# A minibinder against a Microbacteriaceae HNH nuclease domain-containing protein

The binder covers a surface with three parts on its target, an HNH nuclease domain-containing protein from Microbacteriaceae. A helix presents acidic side chains beside a tryptophan, a loop offers arginines, a cysteine and another tryptophan, and two strands with their connecting turn mix polar and nonpolar groups.

Target sequence: MIGPKVAQPTASEELRAYALVLERDEERCQRCWRGAVVHRDHRQNRSQGGLTLASNLHLLCPECHEWKTDNGPDAWHDGWGVPGWARPAEYPARRWLRTQVGTLRQAWVLLDDDGGWREISADEARRRMEGGGG

The binder has 88 residues and meets this surface with two helices.

Starting sequence: NAREMLELLAQDSKDAEEEAEELLEKAKDHRKKVKEWKKKGGKDKKEKKRLKQEAAQLKAEMDMLVDDMKKLGKASKKYTKQAKKEAQ

Structure prediction before any mutation:
């Protein structure tokens, strides 16, 4: 029988999310692609209810993390954060996608909780970022 | 096969060109903001920090693009040669 739906991840699920993101993001900052020190960043802040799940995480270096903190709404619209009203798995993320020849192109995606993503168009990204209403 | 790779390279080259145009526009806007910041006396420390952050990001993206263009050029030569051999 269906028990209460768990809204928050368990400690085990959080550890899995951290591991998935490290592999997914190739241990690089997803904004500037630097491979030095990177941190797992919550796209939607924990203070706003953001959960430790792969759709709400990405790697950022300290400089890009500081930029995100300093530039709130601009960071959301650039794809590096999620406002409190949105669901991270449904809010566009910016990221570098590696091609078969090893080059990088910047794209809009939706991140899932299993370490994957789905590419979306810039028009769909814009619509999703505007879809919050008020 | 080489022909499939050349098709992917054509799309990647188009994407790189679009990215280059976007970066050039961002660089122009950045220079304008720096000019305006200096014109106002250069005292706004928060704006200086934002401008330094922006410059660092632009440099990182430009460096990635230059490296990618080099990779695209090498791959294009490689798969053009291979496609000619496969056509024989």
């Amino acid at each position: 029988m269906i028990g209460p739906k768990v809204a928050q991840p368990t400690a085990s699920e959080e550890l899995r999310a951290y591991a998935l993101v490290l592999e997914r993001d190739e241990e690089r900052c997803q904004r500037c692609w630097r491979g030095a020190v990177v941190h797992r960043d919550h796209r939607q802040n924990r203070s706003q209810g953001g959960l430790t799940l792969a759709s709400n995480l990405h790697l950022l270096c300290p400089e890009c993390h500081e930029w995100k903190t300093d530039n709130g709404p601009d960071a959301w619209h650039d794809g590096w954060g999620v406002p409190g009203w949105a669901r991270p798995a449904e809010y566009p993320a910016r990221r570098w996608l590696r091609t078969q020849v090893g080059t990088l192109r910047q794209a809009w995606v939706l991140l899932d909780d299993d370490g994957g993503w789905r590419e979306i168009s810039a028009d769909e990204a814009r619509r999703r970022m505007e879809g919050g209403g008020g | 096969n080489a022909r499939e790779m050349l098709e992917l390279l054509a799309q990647d080259s188009k994407d790189a060109e679009e990215e280059a145009e976007e970066l050039l526009e961002k660089a122009k806007d950045h220079r304008k903001k720096v000019k305006e910041w200096k014109k106002k006396g250069g005292k706004d420390k928060k704006e200086k920090k934002r401008l330094k952050q922006e410059a660092a990001q632009l440099k990182a993206e430009m460096d990635m693009l230059v490296d990618d263009m080099k990779k695209l050029g090498k791959a294009s030569k490689k798969y053009t040669k291979q496609a000619k051999k496969e056509a024989q």

Structures and outcomes alike come from computation, so every verdict on binding is a prediction from a modelled interface rather than a measurement. Each variant is compared with the parent, the best design up to that point.

## 1. Binder positions 12 and 68

Q: What happens on mutating aspartate 12 to histidine and aspartate 68 to tyrosine? Asp12, in the first helix, hydrogen-bonds to target Thr99. Asp68, in the second, rests against target Thr103 and hydrogen-bonds to the Leu104 backbone.

A: The variant is predicted to bind far worse, and the parent stays. It cannot be placed reliably on the target. Bulky rings may disrupt both hydrogen bonds, though neither mutation is tested alone.

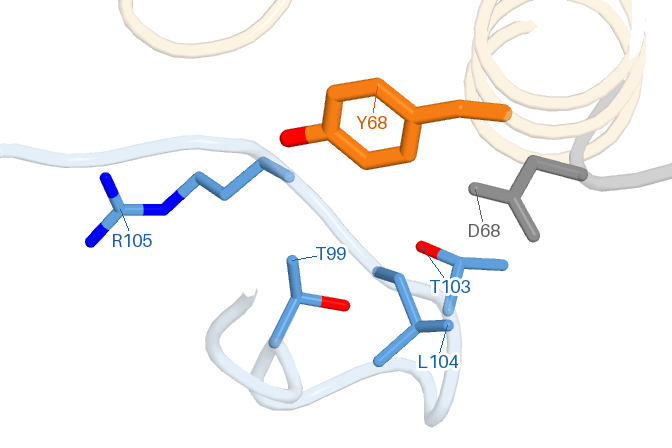
Aspartate 68 to tyrosine, with the old side chain gray, the new one orange and target Thr99, Thr103, Leu104 and Arg105 blue. These views use one predicted model apiece and draw its polar contacts as dashes; the discussion ignores those that don't recur across predictions.

## 2. Binder positions 12 and 68

Q: What if aspartate 68 to tyrosine comes with aspartate 12 to serine, a smaller replacement beside target Thr99?

A: This pair is also computed to be strongly unfavorable and is dropped, with no dependable binding geometry. Tyr68 is the shared suspect, but both variants also lose Asp12.

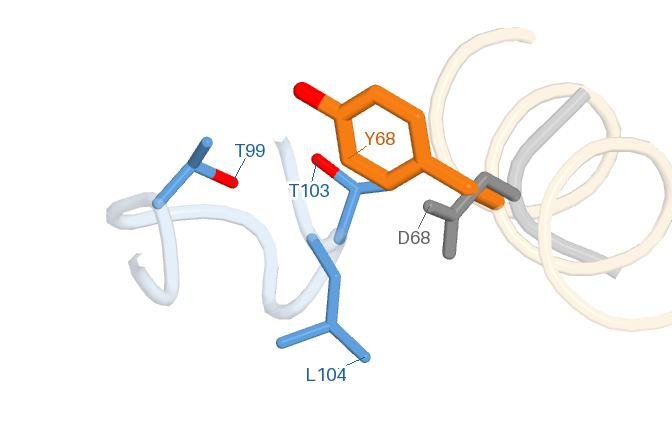
Aspartate 68 to tyrosine, overlaid on the parent's pose near target Thr99, Thr103 and Leu104.

## 3. Binder position 49

Q: Lys49 forms salt bridges with Glu66 and Asp70 on the target helix. What does lysine 49 to arginine do?

A: Predicted binding is about the same, so the parent keeps lysine. Arginine makes both salt bridges, suggesting that either positive side chain suits this acidic patch.

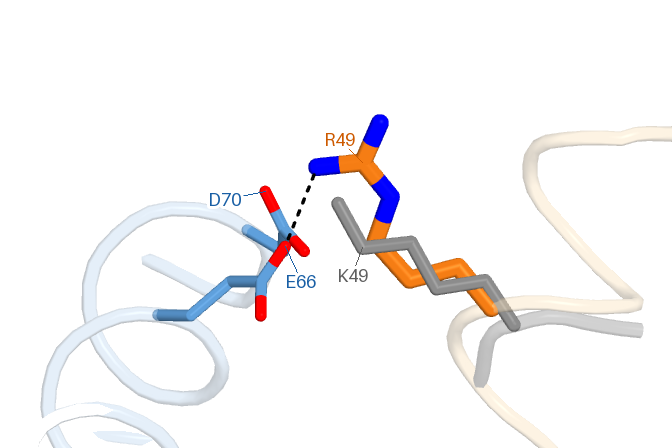
Lysine 49 to arginine beside target Glu66 and Asp70.

## 4. Binder positions 49 and 71

Q: How do lysine 49 to tyrosine and lysine 71 to glycine fare? Lys49 pairs with the acidic patch, while Lys71 touches target Thr103 and sits near the similarly charged Arg98.

A: The variant is far less likely to bind, by the model, and is set aside. Its contacts are uncertain. Losing the salt bridges and loosening the helix with glycine may outweigh any relief of repulsion.

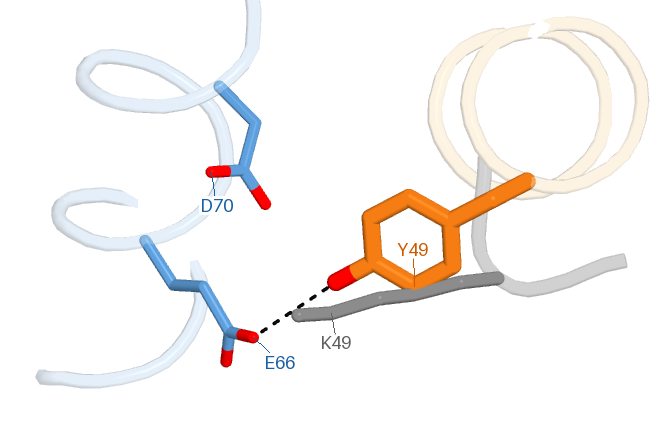
Lysine 49 to tyrosine beside target Glu66 and Asp70.

## 5. Binder position 56

Q: Ala56, in the second helix, only grazes target Glu63. What follows from alanine 56 to lysine?

A: The result is a poorer predicted binder, and alanine stays. A salt bridge might seem within reach, but no trustworthy arrangement emerges, so contacts cannot explain the decline.

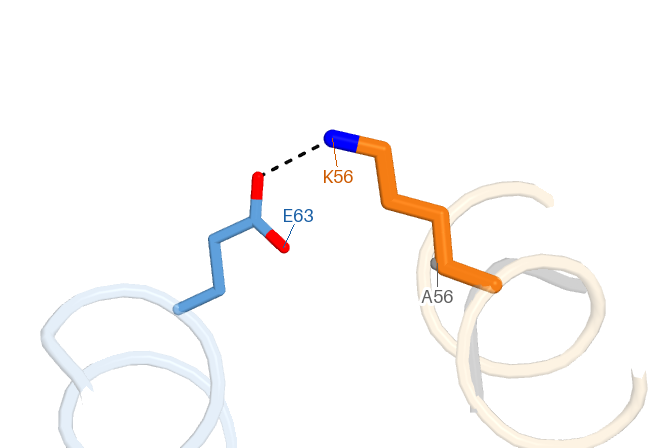
Alanine 56 to lysine near target Glu63.

## 6. Binder positions 15 and 57

Q: What about aspartate 15 to glutamine with glutamine 57 to glutamate? Asp15 brushes target Arg105. Gln57 lies against target Arg31 and Cys32 and hydrogen-bonds to the Arg31 backbone.

A: Predicted binding is far worse, leaving the parent in place. The binder's position is unresolved. One possible cause is that glutamate lacks glutamine's hydrogen-bond donor, although the other mutation may contribute.

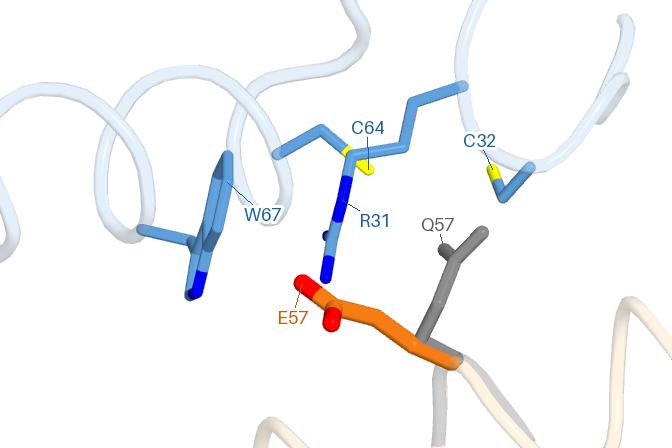
Glutamine 57 to glutamate, overlaid on the parent's pose near target Arg31, Cys32, Cys64 and Trp67.

## 7. Binder positions 19 and 53

Q: Glu19 hardly reaches target Trp96 and Leu104, whereas Gln53 leans on target Trp67 and hydrogen-bonds to Asp70. What comes of glutamate 19 to methionine with glutamine 53 to leucine?

A: Together they are computed to be highly unfavorable, and neither is kept. The model settles on no convincing complex. Leucine cannot hydrogen-bond to target Asp70, which may account for part of the loss.

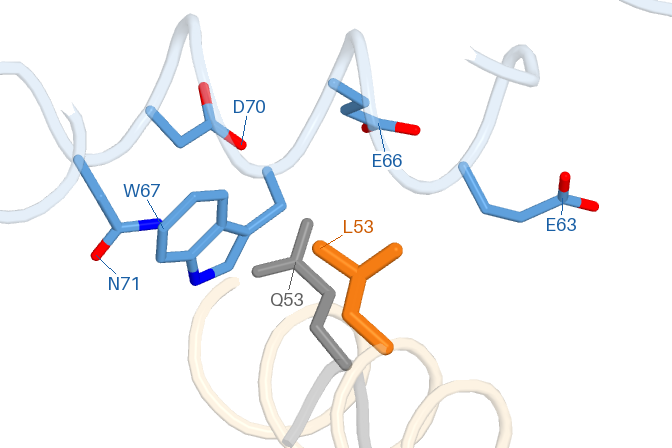
Glutamine 53 to leucine near target Glu66, Trp67 and Asp70.

## 8. Binder positions 5 and 49

Q: How does methionine 5 to tyrosine combine with lysine 49 to arginine? Met5 skims target Val101, and Lys49 bridges target Glu66 and Asp70.

A: The prediction is essentially unchanged, and the parent stays. Tyr5 finds no lasting contact, and Arg49 retains only the Asp70 salt bridge. Positive charge here may matter more than its exact placement.

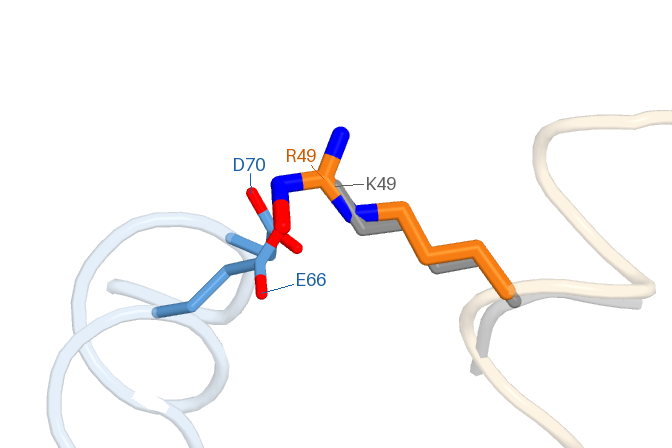
Lysine 49 to arginine with target Glu66 and Asp70.

## 9. Binder positions 8 and 9

Q: At the turn between the target's strands, binder Leu8 touches Gln100 and binder Leu9 touches Val101. What happens with leucine 8 to histidine and leucine 9 to valine?

A: The modelled interface improves greatly, and this variant becomes the parent. His8 adds a hydrogen bond to target Gln100, Val9 maintains the Val101 contact, and binder Asp12 gains a hydrogen bond to target Thr103. A polar partner for glutamine and a smaller nonpolar neighbor may seat the helix better, but their contributions cannot be separated.

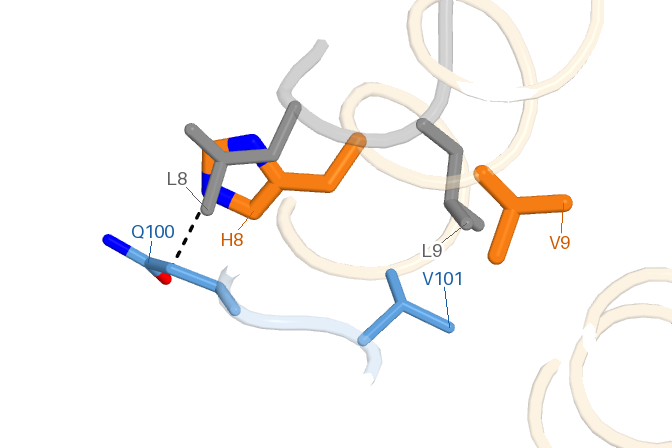
Leucine 8 to histidine and leucine 9 to valine against target Gln100 and Val101.

## 10. Binder position 64

Q: In the parent, Met64 of the second helix nestles against target Trp33 and Trp96. What does methionine 64 to isoleucine do?

A: It gives a better predicted binder and is carried forward. Ile64 touches both tryptophans and also target Leu104. Its branched, less flexible side chain probably fits this hydrophobic patch more snugly.

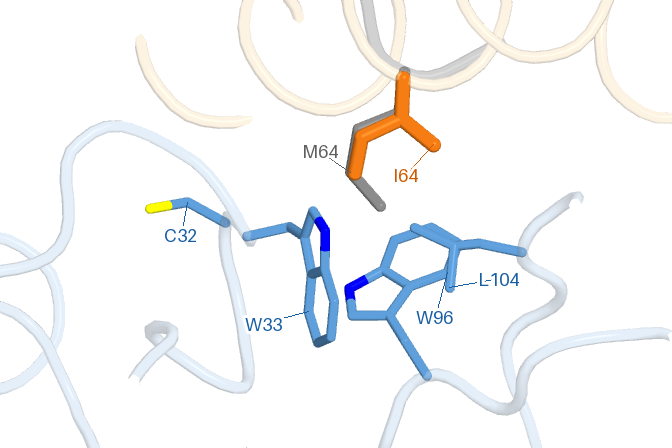
Methionine 64 to isoleucine among target Cys32, Trp33, Trp96 and Leu104.

## 11. Binder positions 12 and 64

Q: What follows from aspartate 12 to phenylalanine and isoleucine 64 to arginine? Asp12 hydrogen-bonds to target Thr99 and Thr103, and Ile64 occupies the hydrophobic patch.

A: The modelled interface deteriorates sharply, so both are discarded. Phe12 touches target Thr99 and Val101 but makes neither hydrogen bond. Arg64 keeps isoleucine's neighbors, probably at the cost of burying a charge. Binder Val9 and Gln53 also lose their packing against target Val101 and Trp67, respectively.

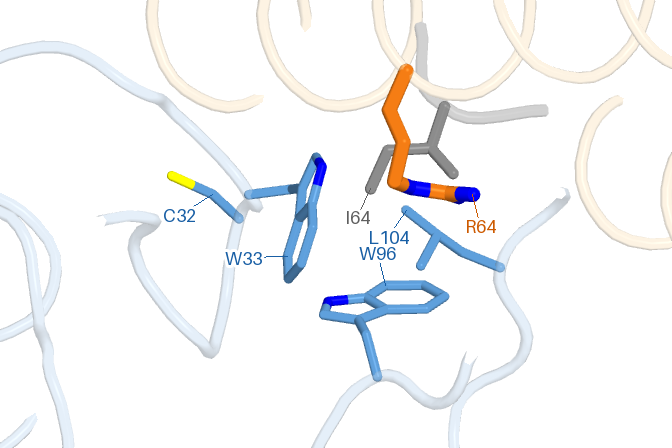
Isoleucine 64 to arginine among target Cys32, Trp33, Trp96 and Leu104.

## 12. Binder positions 8 and 60

Q: His8 rests on target Gln100, and Ala60 on target Cys32. How do histidine 8 to serine and alanine 60 to tyrosine fare?

A: The variant is predicted to bind worse and is not kept. Tyr60 adds hydrogen bonds to target Arg34 and Glu63, but Ser8 scarcely reaches the turn and Val9 loses target Val101. The losses there may outweigh the new bonds.

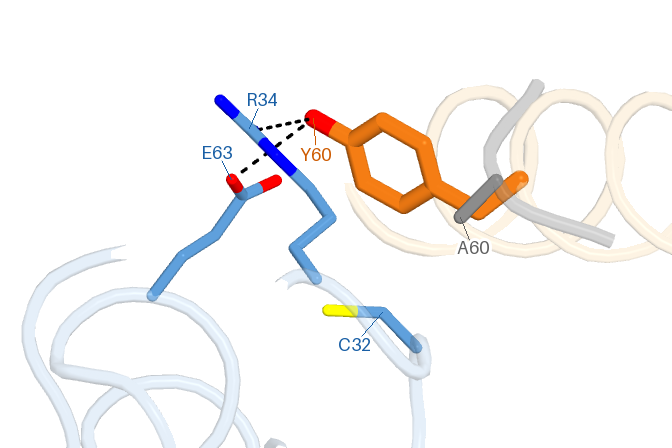
Alanine 60 to tyrosine near target Cys32, Arg34 and Glu63.

## 13. Binder position 68

Q: Asp68 contacts target Thr103 and the Leu104 backbone. What is the effect of aspartate 68 to glutamate, one carbon longer?

A: Binding is less likely, by the model, and the parent stays. Glu68 keeps the backbone hydrogen bond and packs against target Leu104, while Ile64 loses that residue and Lys71 loses a hydrogen bond to the target's Gly102 backbone. Despite some gains elsewhere, the extra length seems to disturb its neighbors.

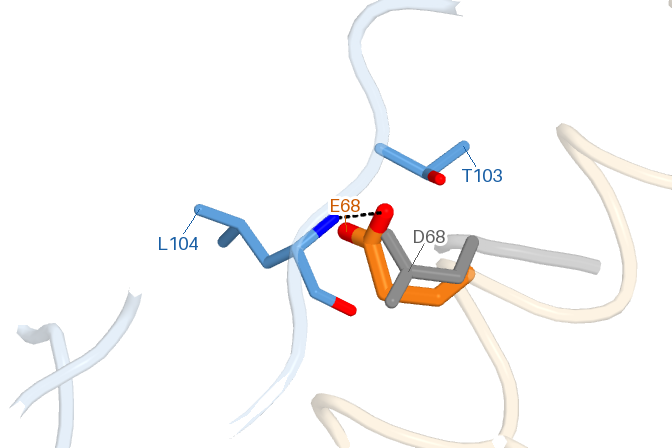
Aspartate 68 to glutamate beside target Thr103 and Leu104.

## 14. Binder positions 53 and 63

Q: What about glutamine 53 to isoleucine with aspartate 63 to glutamate? Gln53 engages target Trp67 and Asp70, while binder Asp63 only brushes target Arg34.

A: The pair is computed to be unfavorable and is dropped. Ile53 touches target Glu66 and Trp67 without bonding to Asp70, and binder Glu63 has no stable partner. As with leucine, the missing hydrogen bond is a plausible cause.

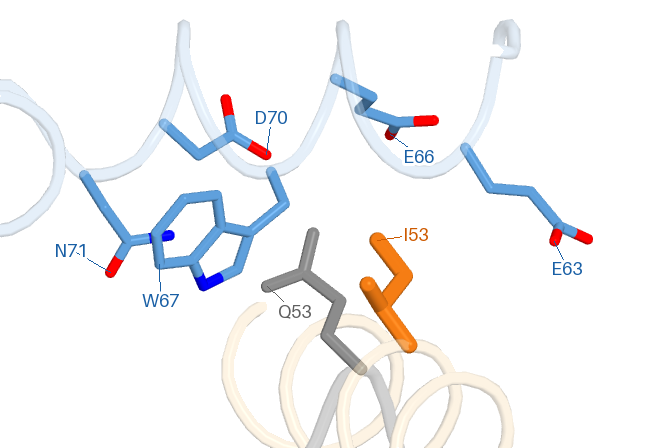
Glutamine 53 to isoleucine near target Glu66, Trp67 and Asp70.

## 15. Binder positions 57 and 63

Q: Gln57 hydrogen-bonds to the target's Arg31 backbone, and Asp63 lies at the fringe near target Arg34. What comes of glutamine 57 to aspartate with aspartate 63 to tryptophan?

A: This is a much poorer predicted binder, and the parent remains. Asp57 trades the backbone bond for a salt bridge with Arg31, Trp63 makes no persistent contact, and Gln53 loses its bond to target Asp70. The new charge pair apparently cannot make up for the lost hydrogen bonds.

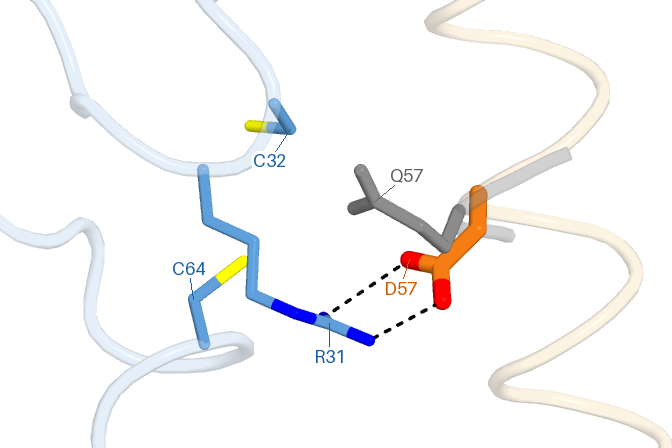
Glutamine 57 to aspartate near target Arg31, Cys32 and Cys64.

## 16. Binder positions 19 and 68

Q: What happens with glutamate 19 to phenylalanine and aspartate 68 to asparagine? Glu19 has no consistent target contact, while Asp68 meets target Thr103 and the Leu104 backbone.

A: The variant is predicted to bind better, and both mutations are kept. Phe19 packs against target Trp96, and Asn68 preserves aspartate's contacts without its charge. Added aromatic packing is a plausible reason, though neither mutation is tested alone.

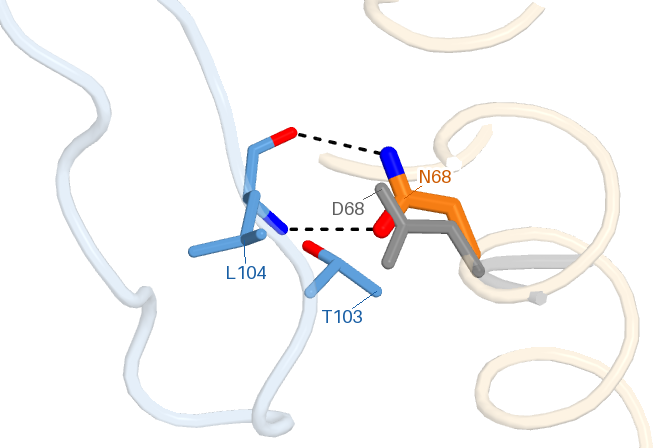
Aspartate 68 to asparagine beside target Thr103 and Leu104.

## The best design

Variant 16 is the best overall, carrying His8, Val9, Phe19, Ile64 and Asn68. It is predicted to bind far better than the start, with a confidently modelled interface.

Final sequence: NAREMLEHVAQDSKDAEEFAEELLEKAKDHRKKVKEWKKKGGKDKKEKKRLKQEAAQLKAEMDILVDNMKKLGKASKKYTKQAKKEAQ

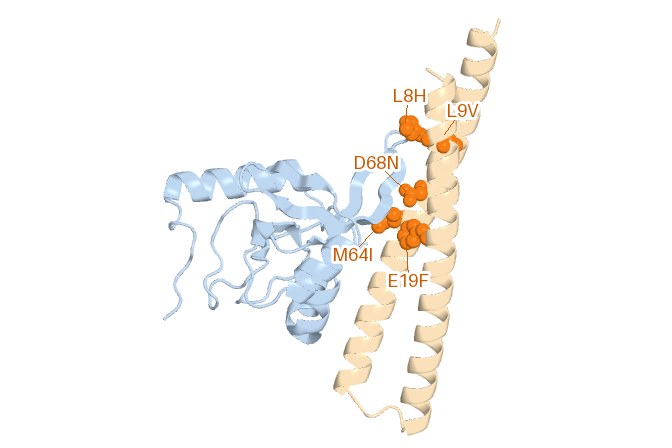
The final complex, with the target pale blue, the binder pale orange and side chains that differ from the start as orange spheres.

## What this target wants from a binder

At the target's Trp33, Trp96 and Leu104, the predictions favor nonpolar packing from binder Ile64, with Phe19 alongside Trp96. Along the strands and turn, they favor His8 paired with a compact Val9, and short hydrogen-bonding side chains such as Asp12 and Asn68. For the target's helix and loop, they favor a positive charge at binder position 49 and glutamines at 53 and 57.

The predictions disfavor lysine at 56 and glutamate at 68. On the less direct evidence of paired mutations, they also argue against rings at 12 or 68, nonpolar residues at 53, acids at 57 and arginine at 64. Here, new contacts tend to accompany better predicted binding when existing hydrogen bonds survive.